# Side-chain edits in a minibinder against a PTS EIIA type-4 domain protein

Target, a PTS EIIA type-4 domain-containing protein from Erysipelotrichaceae (possibly a single domain of it): MRKLVLFGEGNFGPALLESALIVGQHEADENTFALDGSNMIEFRRNFDSICNTVYNRDSLLLLCDISTSGIAREAWLVLEKRGLMNKALFVTGASVPTALAALVFKDLIDTDEELIKTLKAQSEQGLMFFEG

Starting minibinder, 72 residues: SRDPQIVTPKEYRERSAQGDAEVAAVIEALGVDLSDADARLFLLFLRQNVIAGSRAAFDQTLRLLERYKARQ

Backbone model:
């Protein structure tokens, strides 16, 4: 149902997924994709290919480095061109906790409203300050 | 009240111990199968919720774990 796609500038997407899978001692399913962002032409092609598989009840859960990255903007433009904006939940500022939450909750939580609340909670709690 | 995400090393150790204890209690109460990789992620989140000082997030994660087990 949800296709999880991780991306960002450089190797952010694959590195984030690798780190999340190590931390969580978990494996990605066949609906999880990590895209390298080092080459814009190749990123656009690969992301567009994934978007090509979205139909009927499919949707996209997108985890991205930062809202202002060139890769994030390119992904947004592909979605707009394909008319997929209403089938995508686009999350920026993604961290290891964000990726871990997405890996487990993408198929457990049916509504985007509940998923956003859950992803936000787990992402926020991954940021702690130790001082003393 | 203080921001629970700003912690001393002593507070971190105390919360880590509390997180371990609360996770153990959940495993026993719900009969969590530790060979289930998805179930282990819920436990990781429950522990982090205790360490970060968020009872609300802990309760939310626990409800999601209960939903997960009900669907198995």
């Amino acid at each position: 149902m949800r296709k999880l796609v991780l991306f960002g500038e450089g190797n952010f997407g694959p590195a984030l997924l690798e780190s999340a899978l190590i931390v969580g001692q978990h494996e990605a399913d066949e609906n999880t994709f990590a895209l390298d962002g080092s080459n814009m032409i190749e990123f656009r092609r690969n992301f567009d290919s994934i978007c090509n598989t979205v139909y009927n009840r499919d949707s996209l859960l997108l985890l991205c480095d930062i809202s202002t990255s060139g890769i994030a903007r390119e992904a947004w433009l592909v979605l707009e061109k394909r008319g997929l904006m209403n089938k995508a939940l686009f999350v920026t500022g993604a961290s290891v906790p964000t990726a871990l939450a997405a890996l487990v909750f993408k198929d457990l939580i049916d509504t985007d409203e509940e998923l956003i609340k859950t992803l936000k909670a787990q992402s926020e709690q991954g940021l702690m300050f130790f001082e003393g | 009240s203080r921001d629970p995400q700003i912690v001393t090393p002593k507070e971190y150790r105390e919360r880590s111990a509390q997180g371990d204890a609360e996770v153990a209690a959940v495993i026993e109460a719900l009969g969590v199968d530790l060979s289930d990789a998805d179930a282990r992620l819920f436990l990781l989140f429950l522990r982090q919720n205790v360490i970060a000082g968020s009872r609300a997030a802990f309760d939310q994660t626990l409800r999601l774990l209960e939903r997960y087990k009900a669907r198995q």

The site centered on a hydrophobic helical face of the target, formed by Leu100, Ala101, Val104, Phe105 and Leu108 and bordered by polar residues including His26, Glu114, Gln122 and Gln125. Binder helices 2 and 3 covered this face, while the binder's N-terminal loop paired, backbone to backbone, with the target's C-terminal tail.

All structures were computed, and each edit's effect was judged from predictions rather than experiments. Every variant was built on the current lead, meaning the best design up to that point.

## The target's tail and the edge of the helical face

The first variant changed Gln5 to Arg in the binder's N-terminal loop, where the glutamine had hydrogen-bonded to the backbone of target Glu124 and Leu127. Predicted binding was improved, and this variant became the current lead. Arginine gave up the bond to Leu127 but kept the one to Glu124 and the backbone pairing with target Phe129. It also lay against target Glu124 and Met128, so its longer side chain probably helped by adding packing.

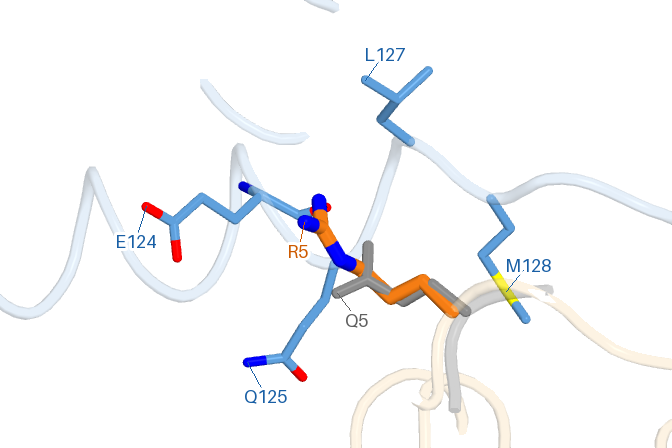
Gln5 to Arg near target Glu124, Leu127 and Met128, with the old side chain in gray, the new one in orange and target residues in blue. Throughout, dashed lines are the polar contacts of just the one model drawn; the text follows the consensus of the predictions, so the two can differ.

Pro9 to Lys altered a residue of binder helix 1 that only grazed target Glu131. Predicted binding was essentially unchanged, and proline was kept. The lysine reached target Gly132, but contact with the very end of a chain may be too mobile to contribute much.

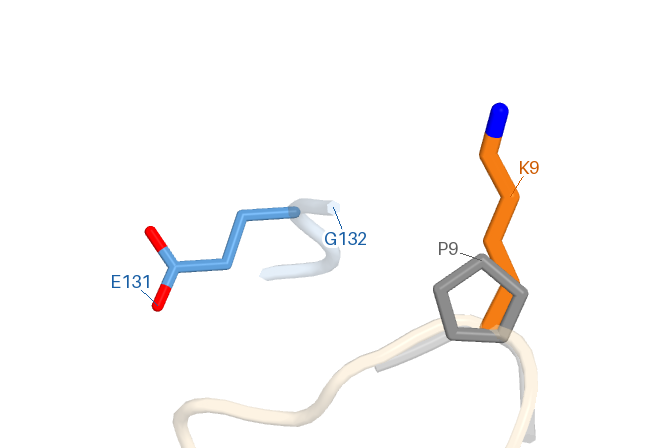
Pro9 to Lys beside target Glu131 and Gly132.

In binder helix 2, Leu41 to Phe enlarged a side chain that rested on target Gly24, His26 and Val104. The edit was computed to be unfavorable and was dropped. The ring kept those neighbors and added target Leu100, but binder Gln48 lost its hydrogen bond and packing with target Gln125. The extra bulk may have shifted the helix.

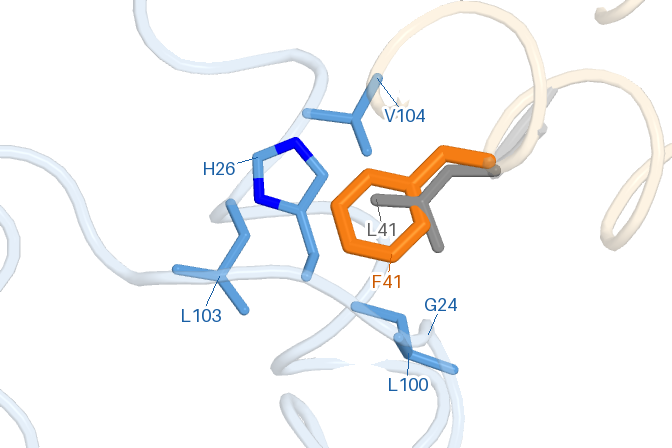
Leu41 to Phe among target Gly24, His26, Leu100 and Val104.

Arg2 to Leu removed a charge from the binder's N-terminal loop, at a position with no persistent target contact. Predicted affinity fell, so arginine stayed. Leucine found no stable partner either, and the contacts did not explain the loss. Longer-range attraction between arginine and the target's acidic tail was one possible factor.

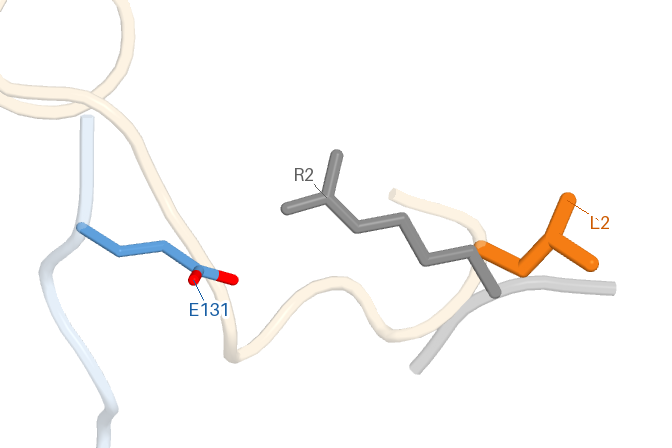
Arg2 to Leu, shown with target Glu131.

The next variant carried Tyr12 to Trp in binder helix 1, where the tyrosine leaned on target Phe130. Computed binding held about level, and the edit was not adopted. Tryptophan met the same residue, suggesting that the smaller ring already supplied the useful aromatic contact.

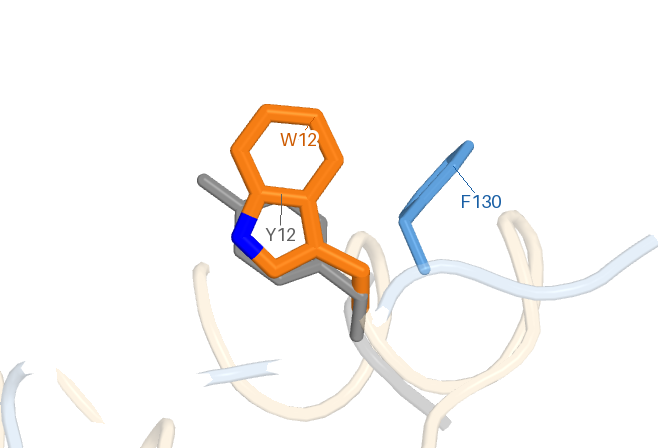
Tyr12 to Trp next to target Phe130.

Arg5 to Asn revisited the binder loop, where arginine bonded to the backbone of target Glu124 and lay along Glu124 and Met128. The result was a predicted loss, and Arg5 was retained. Asparagine reproduced the original glutamine's hydrogen bonds but lacked arginine's packing, and binder Gln48 disengaged from target Gln125. Both amides thus trailed arginine, which suggested that reach, and perhaps charge, mattered more than bonding to target Leu127.

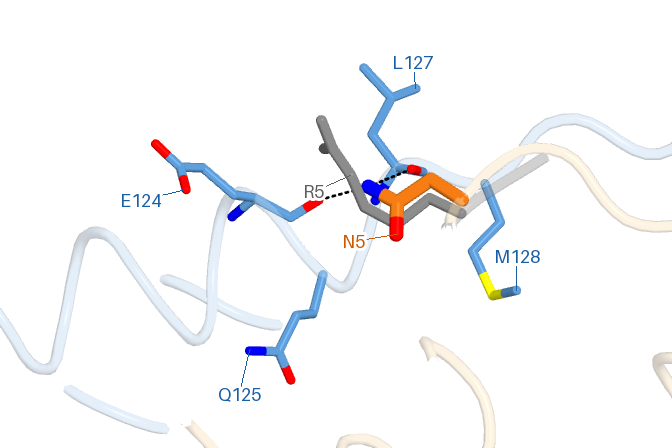
Arg5 to Asn with target Glu124, Gln125, Leu127 and Met128.

## Helix 2 and the polar rim

Ala37 to Leu lengthened a residue of binder helix 2 that sat at the fringe of target Gln25 and His26. There was no clear predicted gain or loss, and the current lead stood. Leucine touched target Glu27, and binder Arg40 gained a hydrogen bond to target Gln25. A hydrophobic group probably had little to gain on this polar loop.

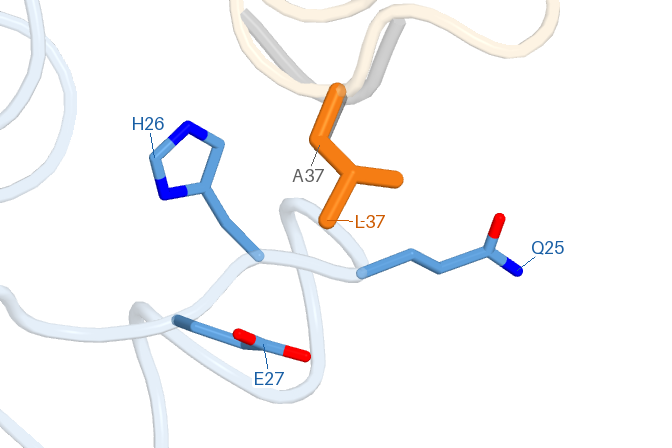
Ala37 to Leu beside target Gln25, His26 and Glu27.

Farther along the same helix, Asn49 to Ile replaced an amide that hydrogen-bonded to target Gln122. Computed binding went down, and the edit was discarded. Isoleucine made only glancing contact with target Gln122 and Gln125, and binder Gln48 no longer rested against Gln125. The likely cost was a lost hydrogen bond with no close packing in return.

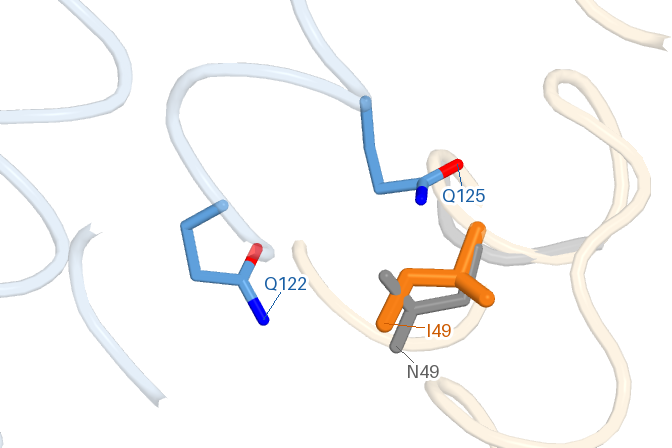
Asn49 to Ile near target Gln122 and Gln125.

Phe45 to Met changed the middle of binder helix 2, where the ring contacted target Leu100, Ala101, Phe105 and Gln122. Predicted affinity stayed about the same, and phenylalanine remained. Methionine kept only Ala101 and Phe105, while binder Gln60 gained packing with target Thr118 and binder Gln48 lost its packing with target Gln125. A flexible hydrophobic chain apparently covered enough of the patch.

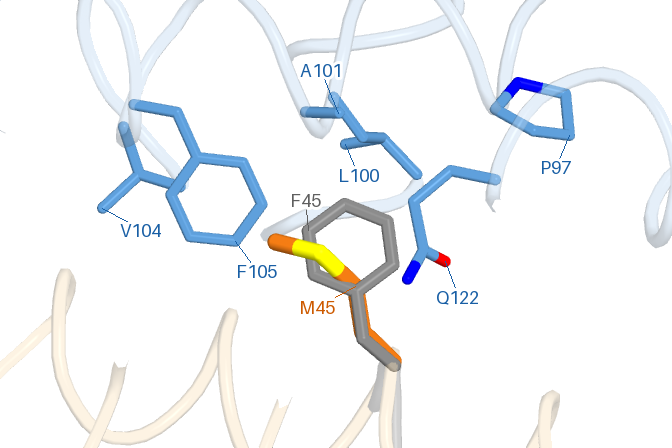
Phe45 to Met among target Leu100, Ala101, Phe105 and Gln122.

Ala37 to Ser placed a hydroxyl on the binder residue that skimmed target Gln25 and His26. The edit was computed to be roughly neutral and was not carried forward. Serine was as loosely engaged as alanine. Together with the leucine variant, this suggested a tolerant, peripheral position.

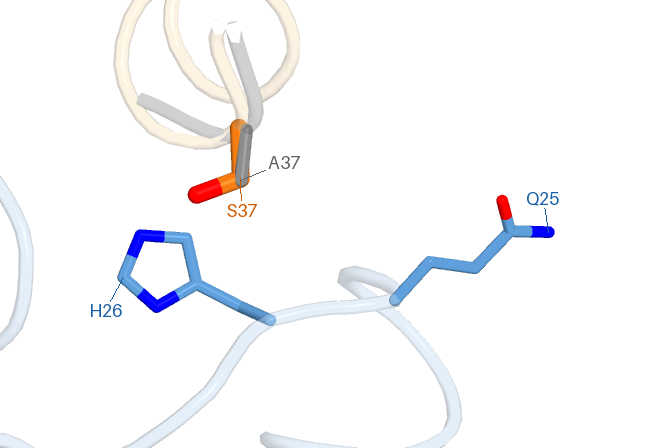
Ala37 to Ser beside target Gln25 and His26.

In the loop after binder helix 2, Ser54 to Thr added a methyl group to a residue that scarcely reached target Gln125. Predicted binding was reduced, so serine was kept. Threonine formed a hydrogen bond to Gln125, but binder Gln48 lost its packing and its bond to that residue's backbone, and binder Arg40 lost its bond to the backbone of target Gln25. The new interaction seemed to displace more useful ones.

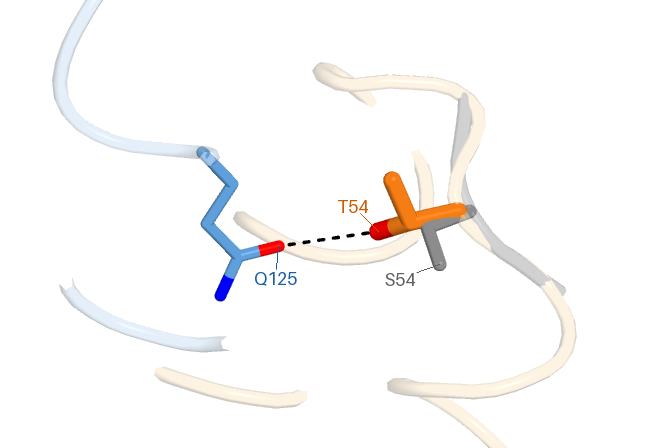
Ser54 to Thr next to target Gln125.

## The N-terminal loop and the hydrophobic face

Arg2 to Tyr put an aromatic ring at the binder's N-terminal end, where arginine had no lasting contact with the target. This gave a predicted loss and was set aside. Tyrosine was equally unattached, so contacts again offered no explanation. That both uncharged replacements fared worse was consistent with a role for the positive charge.

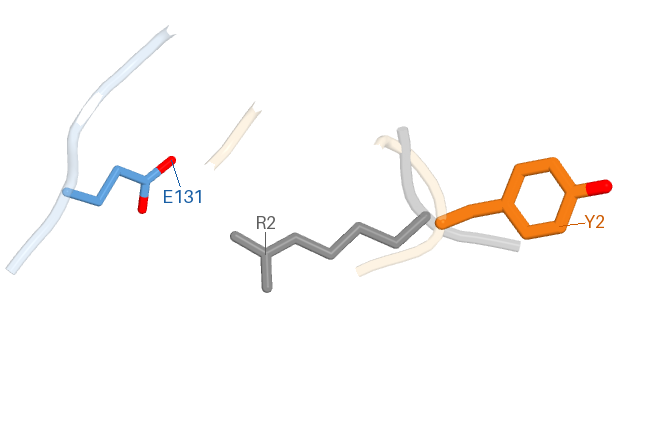
Arg2 to Tyr, shown with target Glu131.

Phe42 to Ile altered a side chain of binder helix 2 that lay against target Val104, Phe105 and Leu108. Predicted affinity rose, and the variant, carrying Arg5 and Ile42, became the current lead. Isoleucine retained Val104 and Phe105 but left Leu108. Binder Asp38 now touched target Val104, binder Leu41 traded target Gly24 for Leu100, and binder Arg71 formed a salt bridge with target Asp110. The smaller side chain may have let both helices settle more snugly.

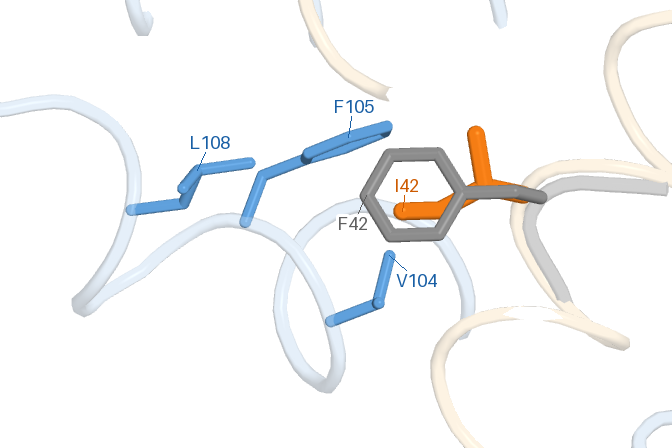
Phe42 to Ile with target Val104, Phe105 and Leu108.

Thr8 to Met changed the binder loop just before helix 1, where threonine brushed target Glu131. Computed binding went down, and threonine stayed. Methionine made the same marginal contact, leaving the result unexplained at the interface. Threonine often caps the start of a helix, so the cost may have arisen within the binder.

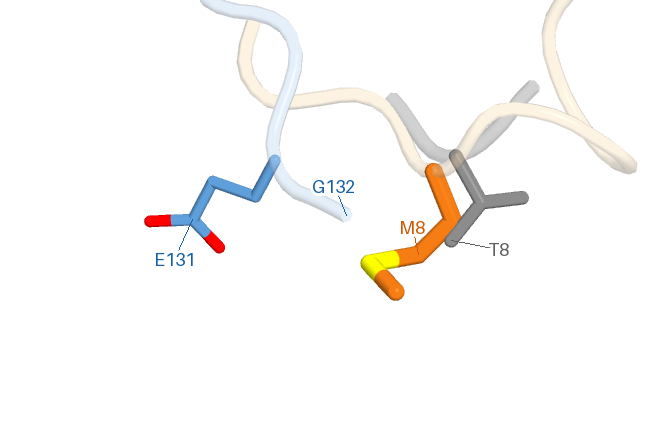
Thr8 to Met near target Glu131 and Gly132.

In binder helix 3, Arg67 to Phe replaced a residue that rested on target Leu108 and formed a salt bridge with target Glu114. Predicted affinity fell sharply, and the edit was rejected. The ring still met Leu108 but could not pair with Glu114. Binder Leu64 also lost contact with Leu108, and the bridge from binder Arg71 to target Asp110 disappeared. Arg67 probably anchored this helix at the acidic border of the face.

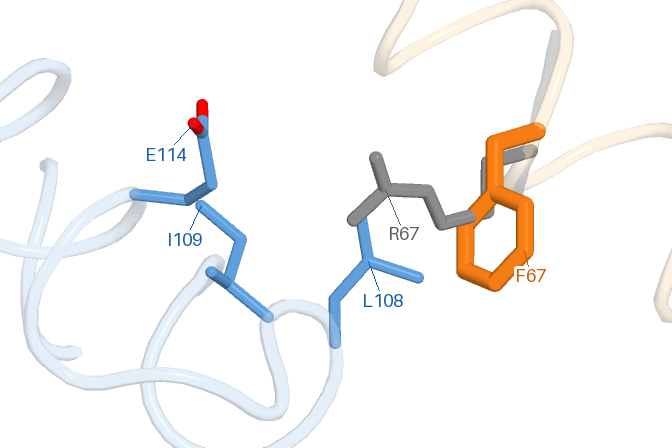
Arg67 to Phe with target Leu108, Ile109 and Glu114.

Leu44 to Phe enlarged a residue of binder helix 2 that only just reached target Val23. The edit was computed to be favorable and was taken into the current lead. The ring settled against target Val23 and Leu100, probably covering nonpolar surface that leucine had left open. Unlike phenylalanine at binder position 41, it left the bond from Gln48 to target Gln125 intact.

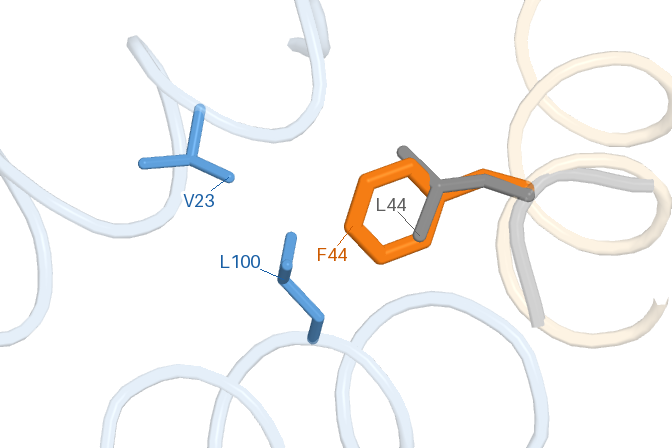
Leu44 to Phe beside target Val23 and Leu100.

## The whole interface

The best design combined Gln5 to Arg, Phe42 to Ile and Leu44 to Phe. It showed a large predicted gain over the starting design, and its interface was modelled with confidence.

Final minibinder: SRDPRIVTPKEYRERSAQGDAEVAAVIEALGVDLSDADARLILFFLRQNVIAGSRAAFDQTLRLLERYKARQ

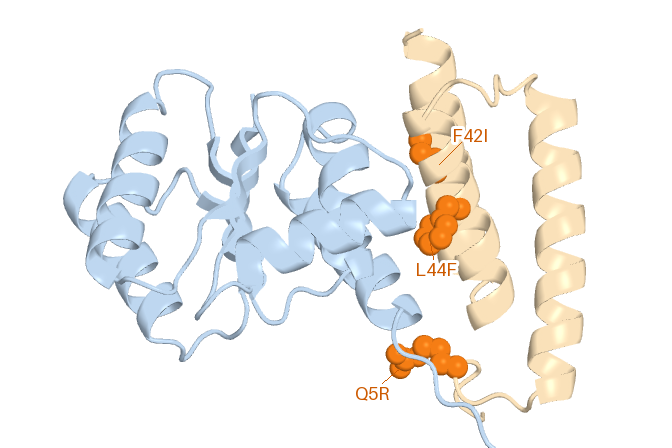
The final complex, with the target in pale blue, the binder in pale orange and side chains that differ from the start as orange spheres.

Along the target's tail, the predictions favored a binder with backbone pairing through positions 5 and 7, arginine at 5 to lie against target Glu124 and Met128, and either tyrosine or tryptophan at 12. They also favored keeping binder Thr8 and Arg2, the latter of which formed a salt bridge with target Glu131 in the final model.

On the hydrophobic face, the preferred size depended on the binder position: leucine at 41 and isoleucine at 42 rather than phenylalanine, but phenylalanine at 44, and either phenylalanine or methionine at 45. Binder Leu64 and Tyr68 also covered target Leu108, although neither was varied.

Around the rim, the predictions favored polar partners, with binder Asn49 facing target Gln122, Gln48 bonded to the backbone of target Gln125, and Arg67 and Arg71 paired with target Glu114 and Asp110. They argued against hydrophobic replacements at binder position 49 and especially 67, and against threonine at 54. Added peripheral contacts from positions 9 and 37 brought no predicted benefit.